The binder covered a surface of the Neptunomonas phosphohistidine phosphatase SixA that was formed largely by loops, where a tryptophan and several prolines and leucines lay among arginines and acidic side chains. All structures here were computed, and every effect on binding is a prediction drawn from them, not a measurement.

Target sequence: MLTLMRHGEAGWDAPTDESRVLTAHGIAFIQHVVAENAALFGGVKRILVSPYLRTQQTVNTILAELAHQPEVITDDRWTPESDISSAIASLEAHWCEGLLVVTHQPLVGNLVSYLLEGDKLHPEPLLPAHFATLTMEWPAAALAQRVSI

Starting minibinder, 74 residues: NEREKKRREKKRRFKFMLQEIKLDAEVYTEEEVEKLFDHLLKQMEAQGLADDEELEEFYNEMKEEALEIAEEAQ

This is the structural model for those sequences.
């Protein structure tokens, strides 16, 4: 299973996009998401995360709620500037069961559409700290199916 | 050439920030959307990008779409 997650709510009062940090509400909501989905997050073995501060903070907030320690890999192929081909290459390189990715819109929404349908016509409308969980044999165009609920 | 490369990178980053607000517009009121777009416009001005025709067009497009989404969410 692959879980694609958008970073938590971040503030806009920062000198650069890279320096935007999670809000207190964003941190609390991530904690709520992990608690409500304990089985899913308990099964995470590897986390791919963008180097941006808000995605790093999202992963740190998740890890603080876990009894175990997934492997965390910071990969610059998951930044807001990254395209789908770069994201796919990262998935291929780090493919395993229990994979979680913490990244940004619009990339995450476009990638969900690509994995489900083979195009970007229906980008997944992920709000901060929301996620899509998919099952697939391999990360490629239109090979994924949704895991319900 | 290095100056031009940095300018293109700044434009691209602003485009992603503008798009992010638009994608989240359903969680904002129209007033909040206006304030967020005004905040980014001031940052674009501070970076010498307010006169860029392509970026200005994208700003207006994202703002118009965001306001429509926020209005409809009410």

Helix 1 of the binder supplied most of the starting interface, meeting the target's acidic Glu18 and Glu81, basic Arg6 and Arg20, and nonpolar Trp12, Pro80, Pro106 and Leu127. Helix 2 lay against the target loop carrying Trp12 and Ala14. Each step made a mutation in the parent sequence, meaning the best design up to that point.

## Step 1: L36Q

L36Q was read as a probable large loss in affinity. Leu36, on binder helix 2, had rested against the target's Trp12, and with a polar glutamine there the binder could not be placed reliably. Poorer nonpolar packing may have contributed in this sequence, but no dependable new contacts were available to confirm it.

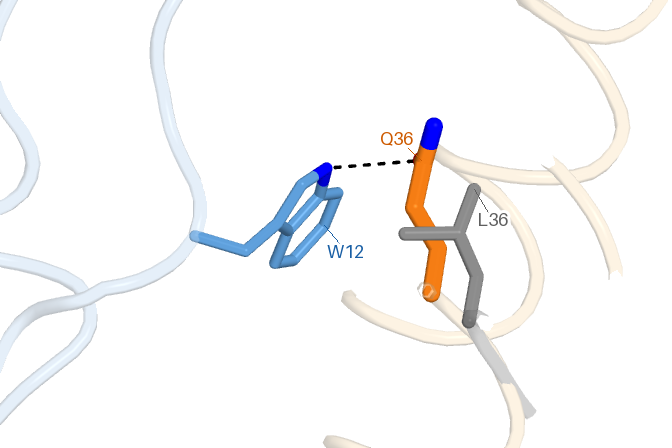
L36Q beside target Trp12, with the old side chain in gray, the new one in orange and the target in blue. Each close-up shows one of several predicted models, with close polar atoms joined by dashes; some don't hold up in repeat predictions, and the text doesn't count them.

## Step 2: E20K

The binder was altered by E20K, and its predicted grip on the target loosened greatly. Glu20, on binder helix 1, had formed salt bridges with the target's Arg6 and Arg20 and touched Trp12, while lying near the like-charged Asp17. The variant gave no trustworthy complex, plausibly because lysine replaced attraction to the arginines with repulsion.

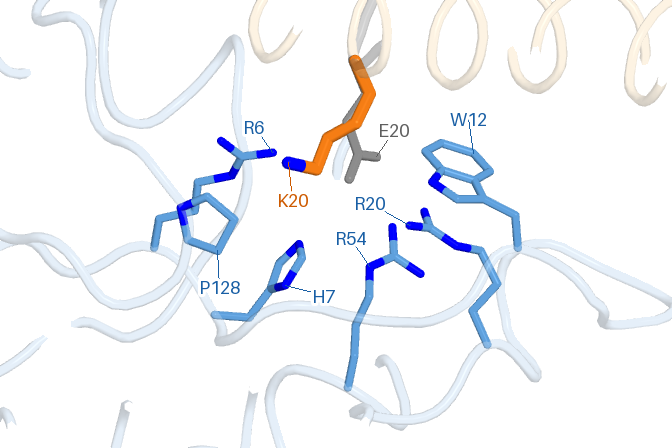
E20K overlaid on the parent's pose, with target residues including Arg6, Trp12 and Arg20.

## Step 3: E20L

The net result of E20L was much poorer predicted binding. Leucine removed the binder's negative charge near the target's Asp17, but could not pair with Arg6 or Arg20, and no reliable binding mode emerged. The salt bridges apparently outweighed any relief from repulsion.

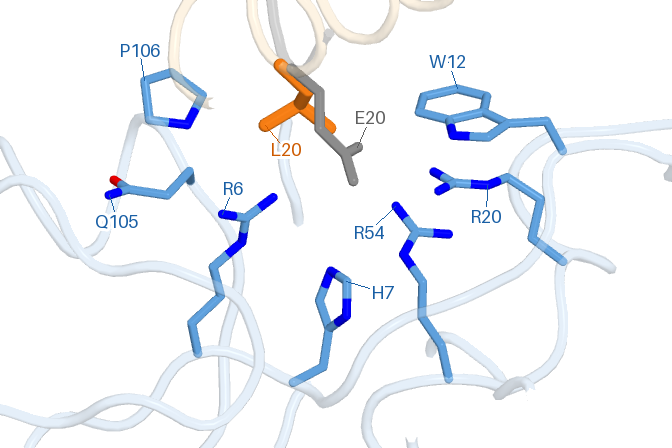
E20L placed on the parent's pose, near target Arg6, Trp12, Arg20 and Arg54.

## Step 4: L23E

Toward SixA, the L23E variant was predicted to be a far worse binder than the parent sequence. Leu23, on binder helix 1, had nestled against the target's Gln105 and Pro106, whereas the variant's position was uncertain. A carboxylate is costly to remove from water and probably made a poor partner for the proline ring.

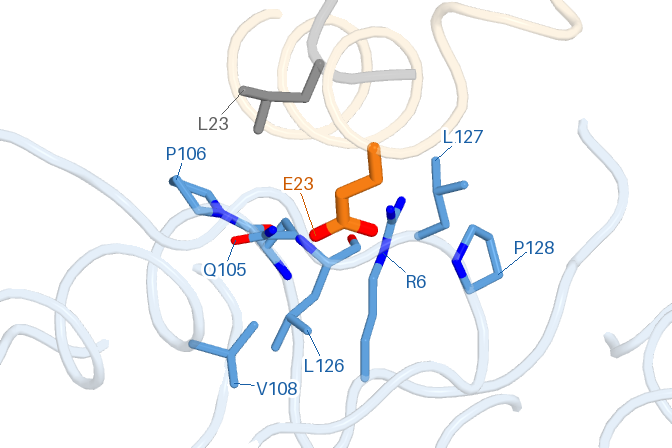
L23E superimposed on the parent's pose, with target residues including Gln105, Pro106 and Leu127.

## Step 5: M17W

As a variant of the parent sequence, M17W was computed to be a much weaker binder. Met17, on binder helix 1, had fitted against the target's Trp12 and Asp17. No convincing complex was obtained with tryptophan, suggesting that its rigid, bulky ring could not use the space occupied by the flexible methionine.

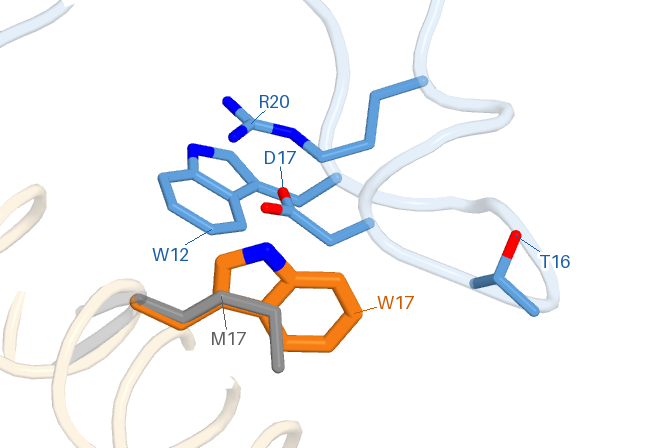
M17W overlaid on the parent's pose, among target Trp12, Thr16, Asp17 and Arg20.

## Step 6: E20D

The assessment of E20D was a probable steep fall in affinity. Aspartate kept the charge with which the binder's Glu20 had engaged the target's Arg6 and Arg20, yet the bound arrangement became unreliable. Being shorter by a methylene group, it may have lacked the reach for those salt bridges.

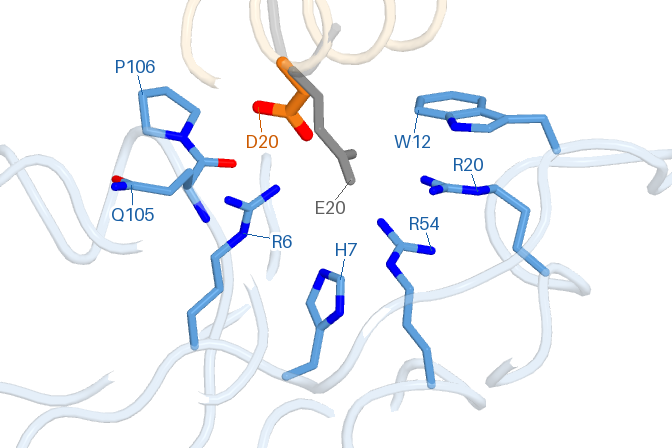
E20D set on the parent's pose, near target Arg6, His7, Arg20 and Arg54.

## Step 7: R12Y

Introducing R12Y loosened the binder's predicted hold on the target. Arg12, on binder helix 1, had leaned against the target's Glu81 without forming a salt bridge. The tyrosine variant could not be positioned with confidence, and the original contact did little to explain the loss.

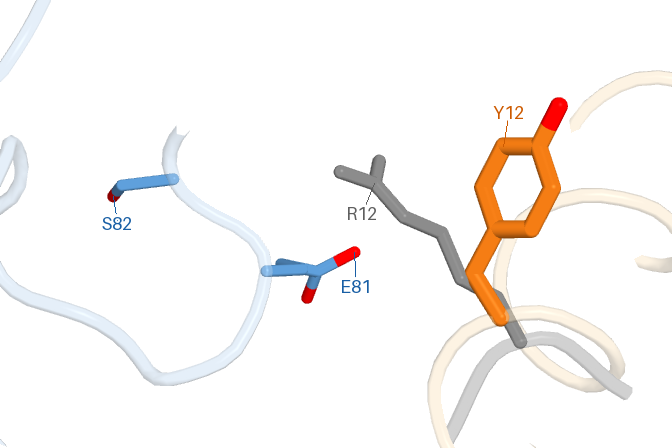
R12Y beside target Glu81 and Ser82.

## Step 8: Q43I

Overall, Q43I gave poorer modelled binding. Gln43, on binder helix 2, had made a hydrogen bond to the backbone of the target's Ala14, while the variant had no well-defined placement. An isoleucine side chain cannot form that bond, which may account for the decline.

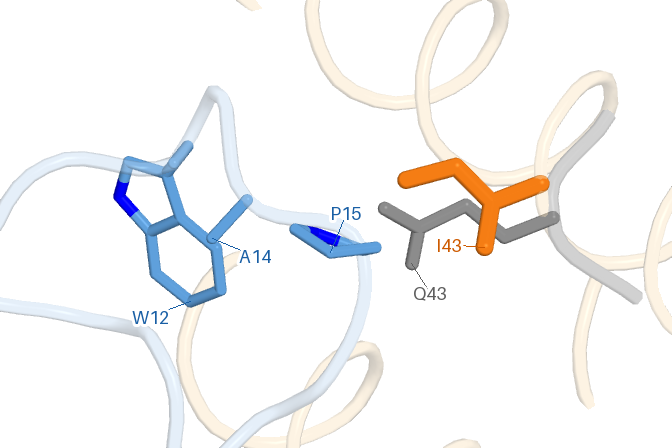
Q43I with target Trp12, Ala14 and Pro15.

## Step 9: I21L

Against this target, the I21L variant was expected to bind less well than the parent sequence. Ile21, on binder helix 1, had pressed against the target's Trp12, and leucine left the complex uncertain. Because these residues share size and nonpolar character, the position of the branch seemed to matter for the fit against the ring.

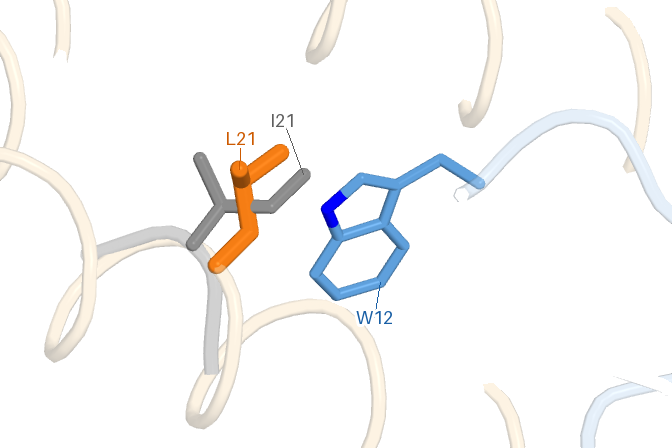
I21L next to target Trp12.

## Step 10: E20S

Relative to the parent sequence, E20S was a far weaker binder in the predictions. Serine can form hydrogen bonds, but has neither the charge nor the length with which the binder's Glu20 had met the target's Arg6 and Arg20. No dependable complex resulted, so polarity alone appeared insufficient.

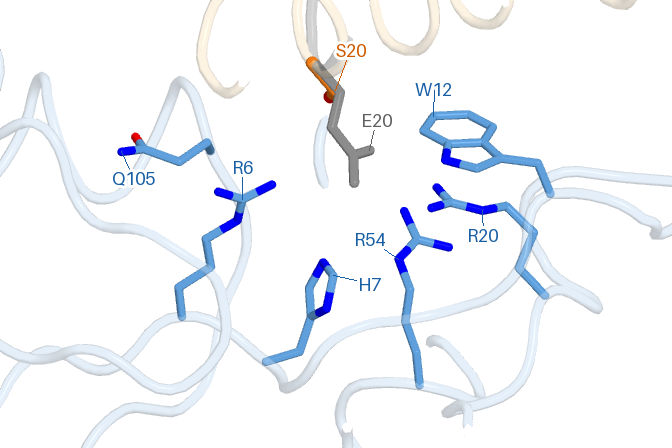
E20S overlaid on the parent's pose, near target Arg6, Trp12 and Arg20.

## Step 11: R12K

R12K was judged to make no real difference to predicted affinity. The binder's Arg12 had lain against the target's Glu81, whereas lysine only grazed it, suggesting that close packing there contributed little. The mutation was not kept, and the starting design remained the parent sequence.

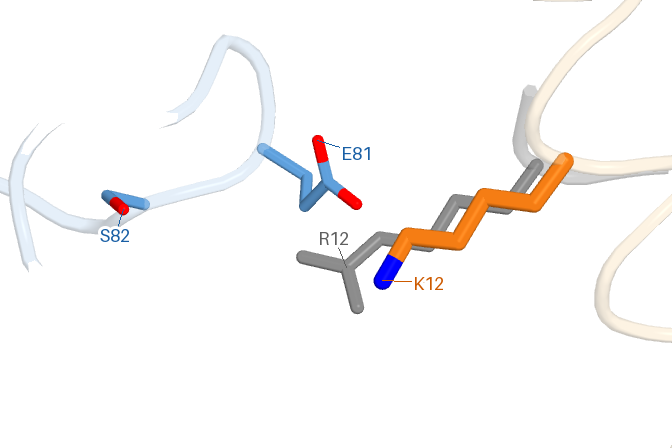
R12K alongside target Glu81 and Ser82.

## Step 12: H39A

With H39A, the binder's computed grip slackened sharply. His39, on binder helix 2, had formed a hydrogen bond with the backbone of the target's Trp12, and the alanine variant found no reliable orientation. Removing the imidazole probably cost helix 2 an anchor on that loop.

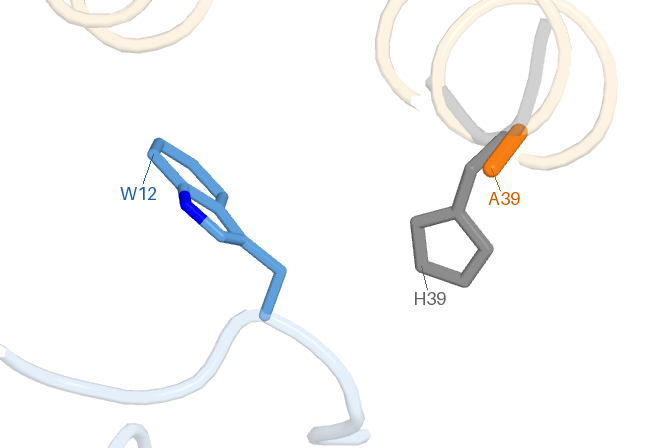
H39A superimposed on the parent's pose, beside target Trp12.

## Step 13: F16I

The outcome of F16I was improved predicted binding. Phe16, on binder helix 1, had contacted the target's Pro80, Glu81 and Pro106, while isoleucine retained Pro80 and Glu81. The smaller side chain may have sat more comfortably, although the contacts alone did not explain the gain. F16I was carried into the parent sequence.

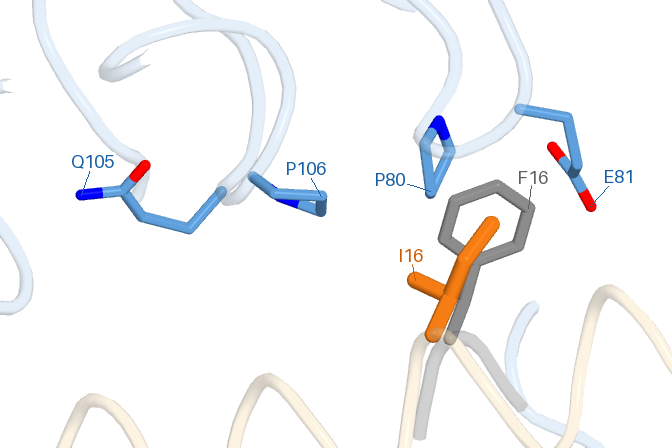
F16I among target Pro80, Glu81, Gln105 and Pro106.

## Step 14: V27M

For SixA, the V27M variant was predicted to be a better binder than the parent sequence. Val27, on binder helix 1, had touched the target's Leu127 in the starting design but had no consistent partner once F16I was present. Methionine reached the target's Pro128, probably because its longer, flexible chain spanned the gap. V27M was retained alongside F16I.

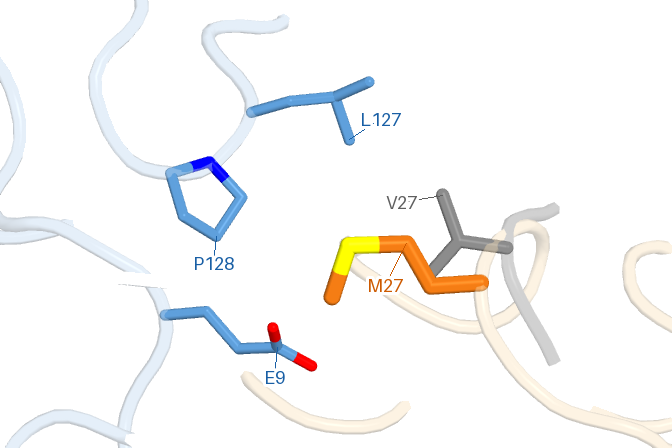
V27M with target Glu9, Leu127 and Pro128.

## Step 15: E20W

As a variant of the updated parent sequence, E20W was modelled as a much weaker binder. The binder's Glu20 had still bridged to the target's Arg6 and Arg20 and rested on Trp12, whereas tryptophan yielded no credible placement. A large aromatic surface seemed unable to substitute for the charge pairing.

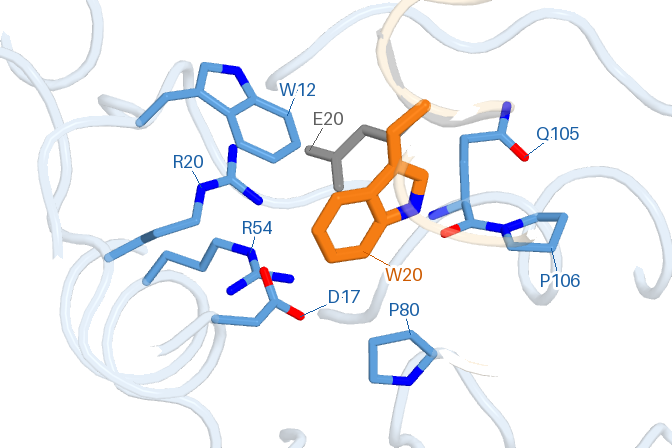
E20W placed on the parent's pose, near target Trp12, Asp17, Arg20 and Arg54.

## Step 16: M27A

The binder was changed by M27A, which greatly loosened its predicted hold. Its Met27 had lain against the target's Pro128, but alanine made no lasting contact with the target. Together with the valine comparison, this suggested that the position needed a side chain long enough to reach the loop. Methionine stayed.

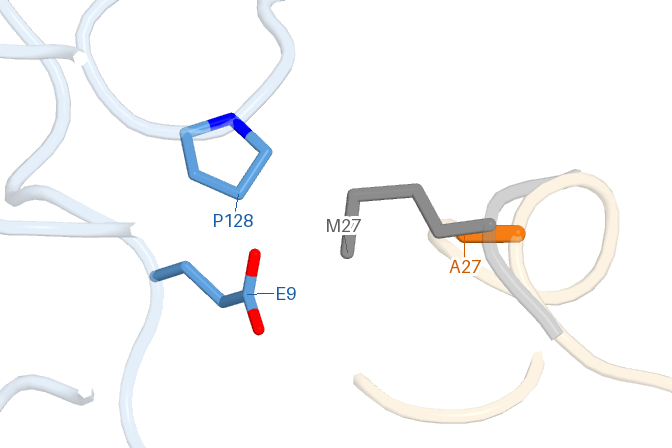
M27A beside target Glu9 and Pro128.

## Step 17: L36Q

The result of L36Q, now made alongside F16I and V27M, was greatly improved predicted binding. Glutamine on binder helix 2 lay against the target's Trp12, as leucine had. Elsewhere, the binder's loop residue Tyr28 gained a hydrogen bond and packing with the target's Glu9, and the binder's His39 came to rest on Trp12. The binder's Gln19 lost contact with the target's Pro106.

These changes suggested a small shift in how the binder was seated. The same mutation had been strongly unfavorable in step 1, so its effect depended on the surrounding sequence, although the separate roles of F16I and V27M in that reversal were not tested. L36Q joined the parent sequence.

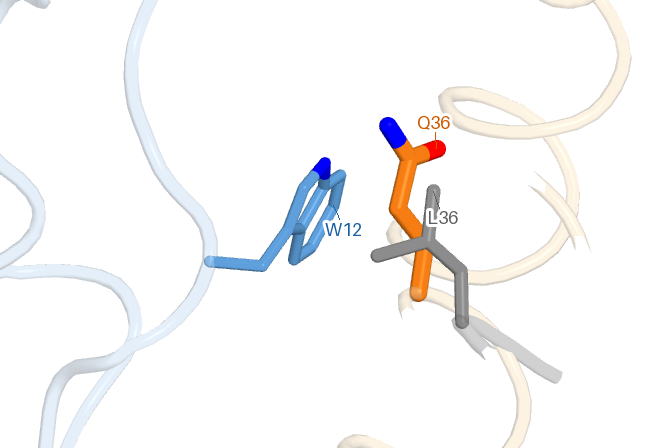
L36Q next to target Trp12.

## Step 18: R12Y

Toward the target, the R12Y variant was predicted to be about as good a binder as the parent sequence. The binder's Arg12 had touched the target's Glu81 and formed a hydrogen bond to its backbone, and tyrosine kept only the packing. The binder's Ile16 gained contact with target Pro106, while its Met27 lost contact with target Leu127. These changes may have offset each other, and the penalty seen in step 7 did not recur. R12Y was not adopted.

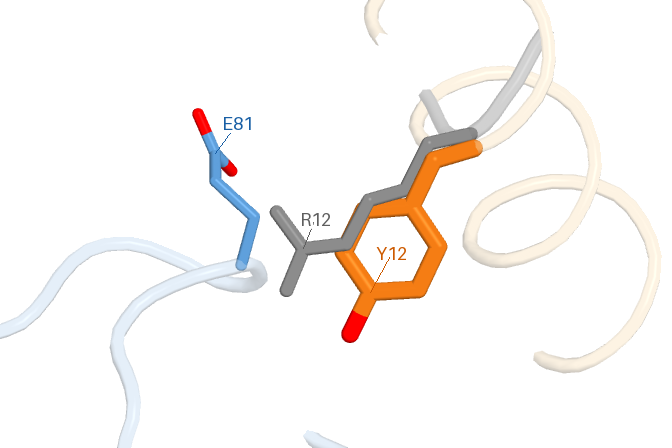
R12Y beside target Glu81.

## The best design and what the target favored

The best design came from step 17 and carried F16I, V27M and L36Q. It was predicted to bind far better than the starting design, and its interface was modelled with confidence.

Final sequence: NEREKKRREKKRRFKIMLQEIKLDAEMYTEEEVEKQFDHLLKQMEAQGLADDEELEEFYNEMKEEALEIAEEAQ

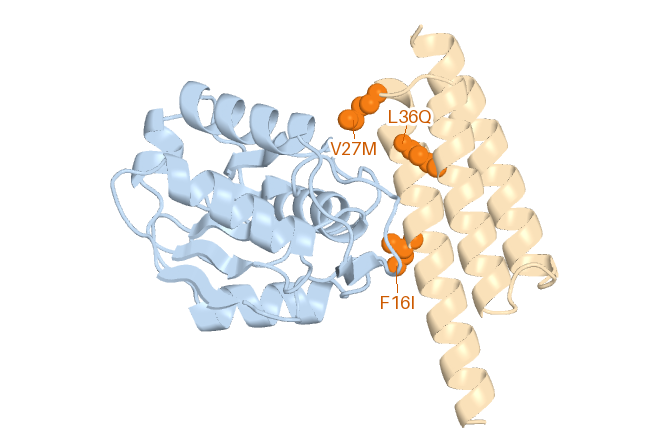
The whole final complex, with the target in pale blue, the binder in pale orange and the side chains changed by F16I, V27M and L36Q as orange spheres.

The predictions most consistently favored glutamate at binder position 20, facing the target's Arg6 and Arg20. Both charge and reach appeared necessary, since lysine, leucine, aspartate, serine and tryptophan all fared far worse. Salt bridges from binder Arg13 to target Glu18 and Glu81, and from binder Asp24 to target Arg6, were present in the starting and final designs but were not probed.

Around the target's Trp12 loop, the predictions favored a binder with flexible Met17 and β-branched Ile21 against the ring, and His39 and Gln43 forming hydrogen bonds to the backbone. They argued against tryptophan at 17, leucine at 21, and side chains unable to form those bonds at 39 and 43. Glutamine surpassed leucine at 36 only in the design that already held Ile16 and Met27, so a rejected mutation can merit another test after the interface changes.

Against the target's prolines, the predictions favored nonpolar binder side chains of suitable size: isoleucine over phenylalanine at 16 beside Pro80, leucine at 23 in the region of Gln105 and Pro106, and a long methionine at 27 reaching Pro128. A negative charge at 23 and a short side chain at 27 were disfavored. Binder position 12 was more permissive, accepting lysine in the starting design and tyrosine in the final one, although neither improved on arginine.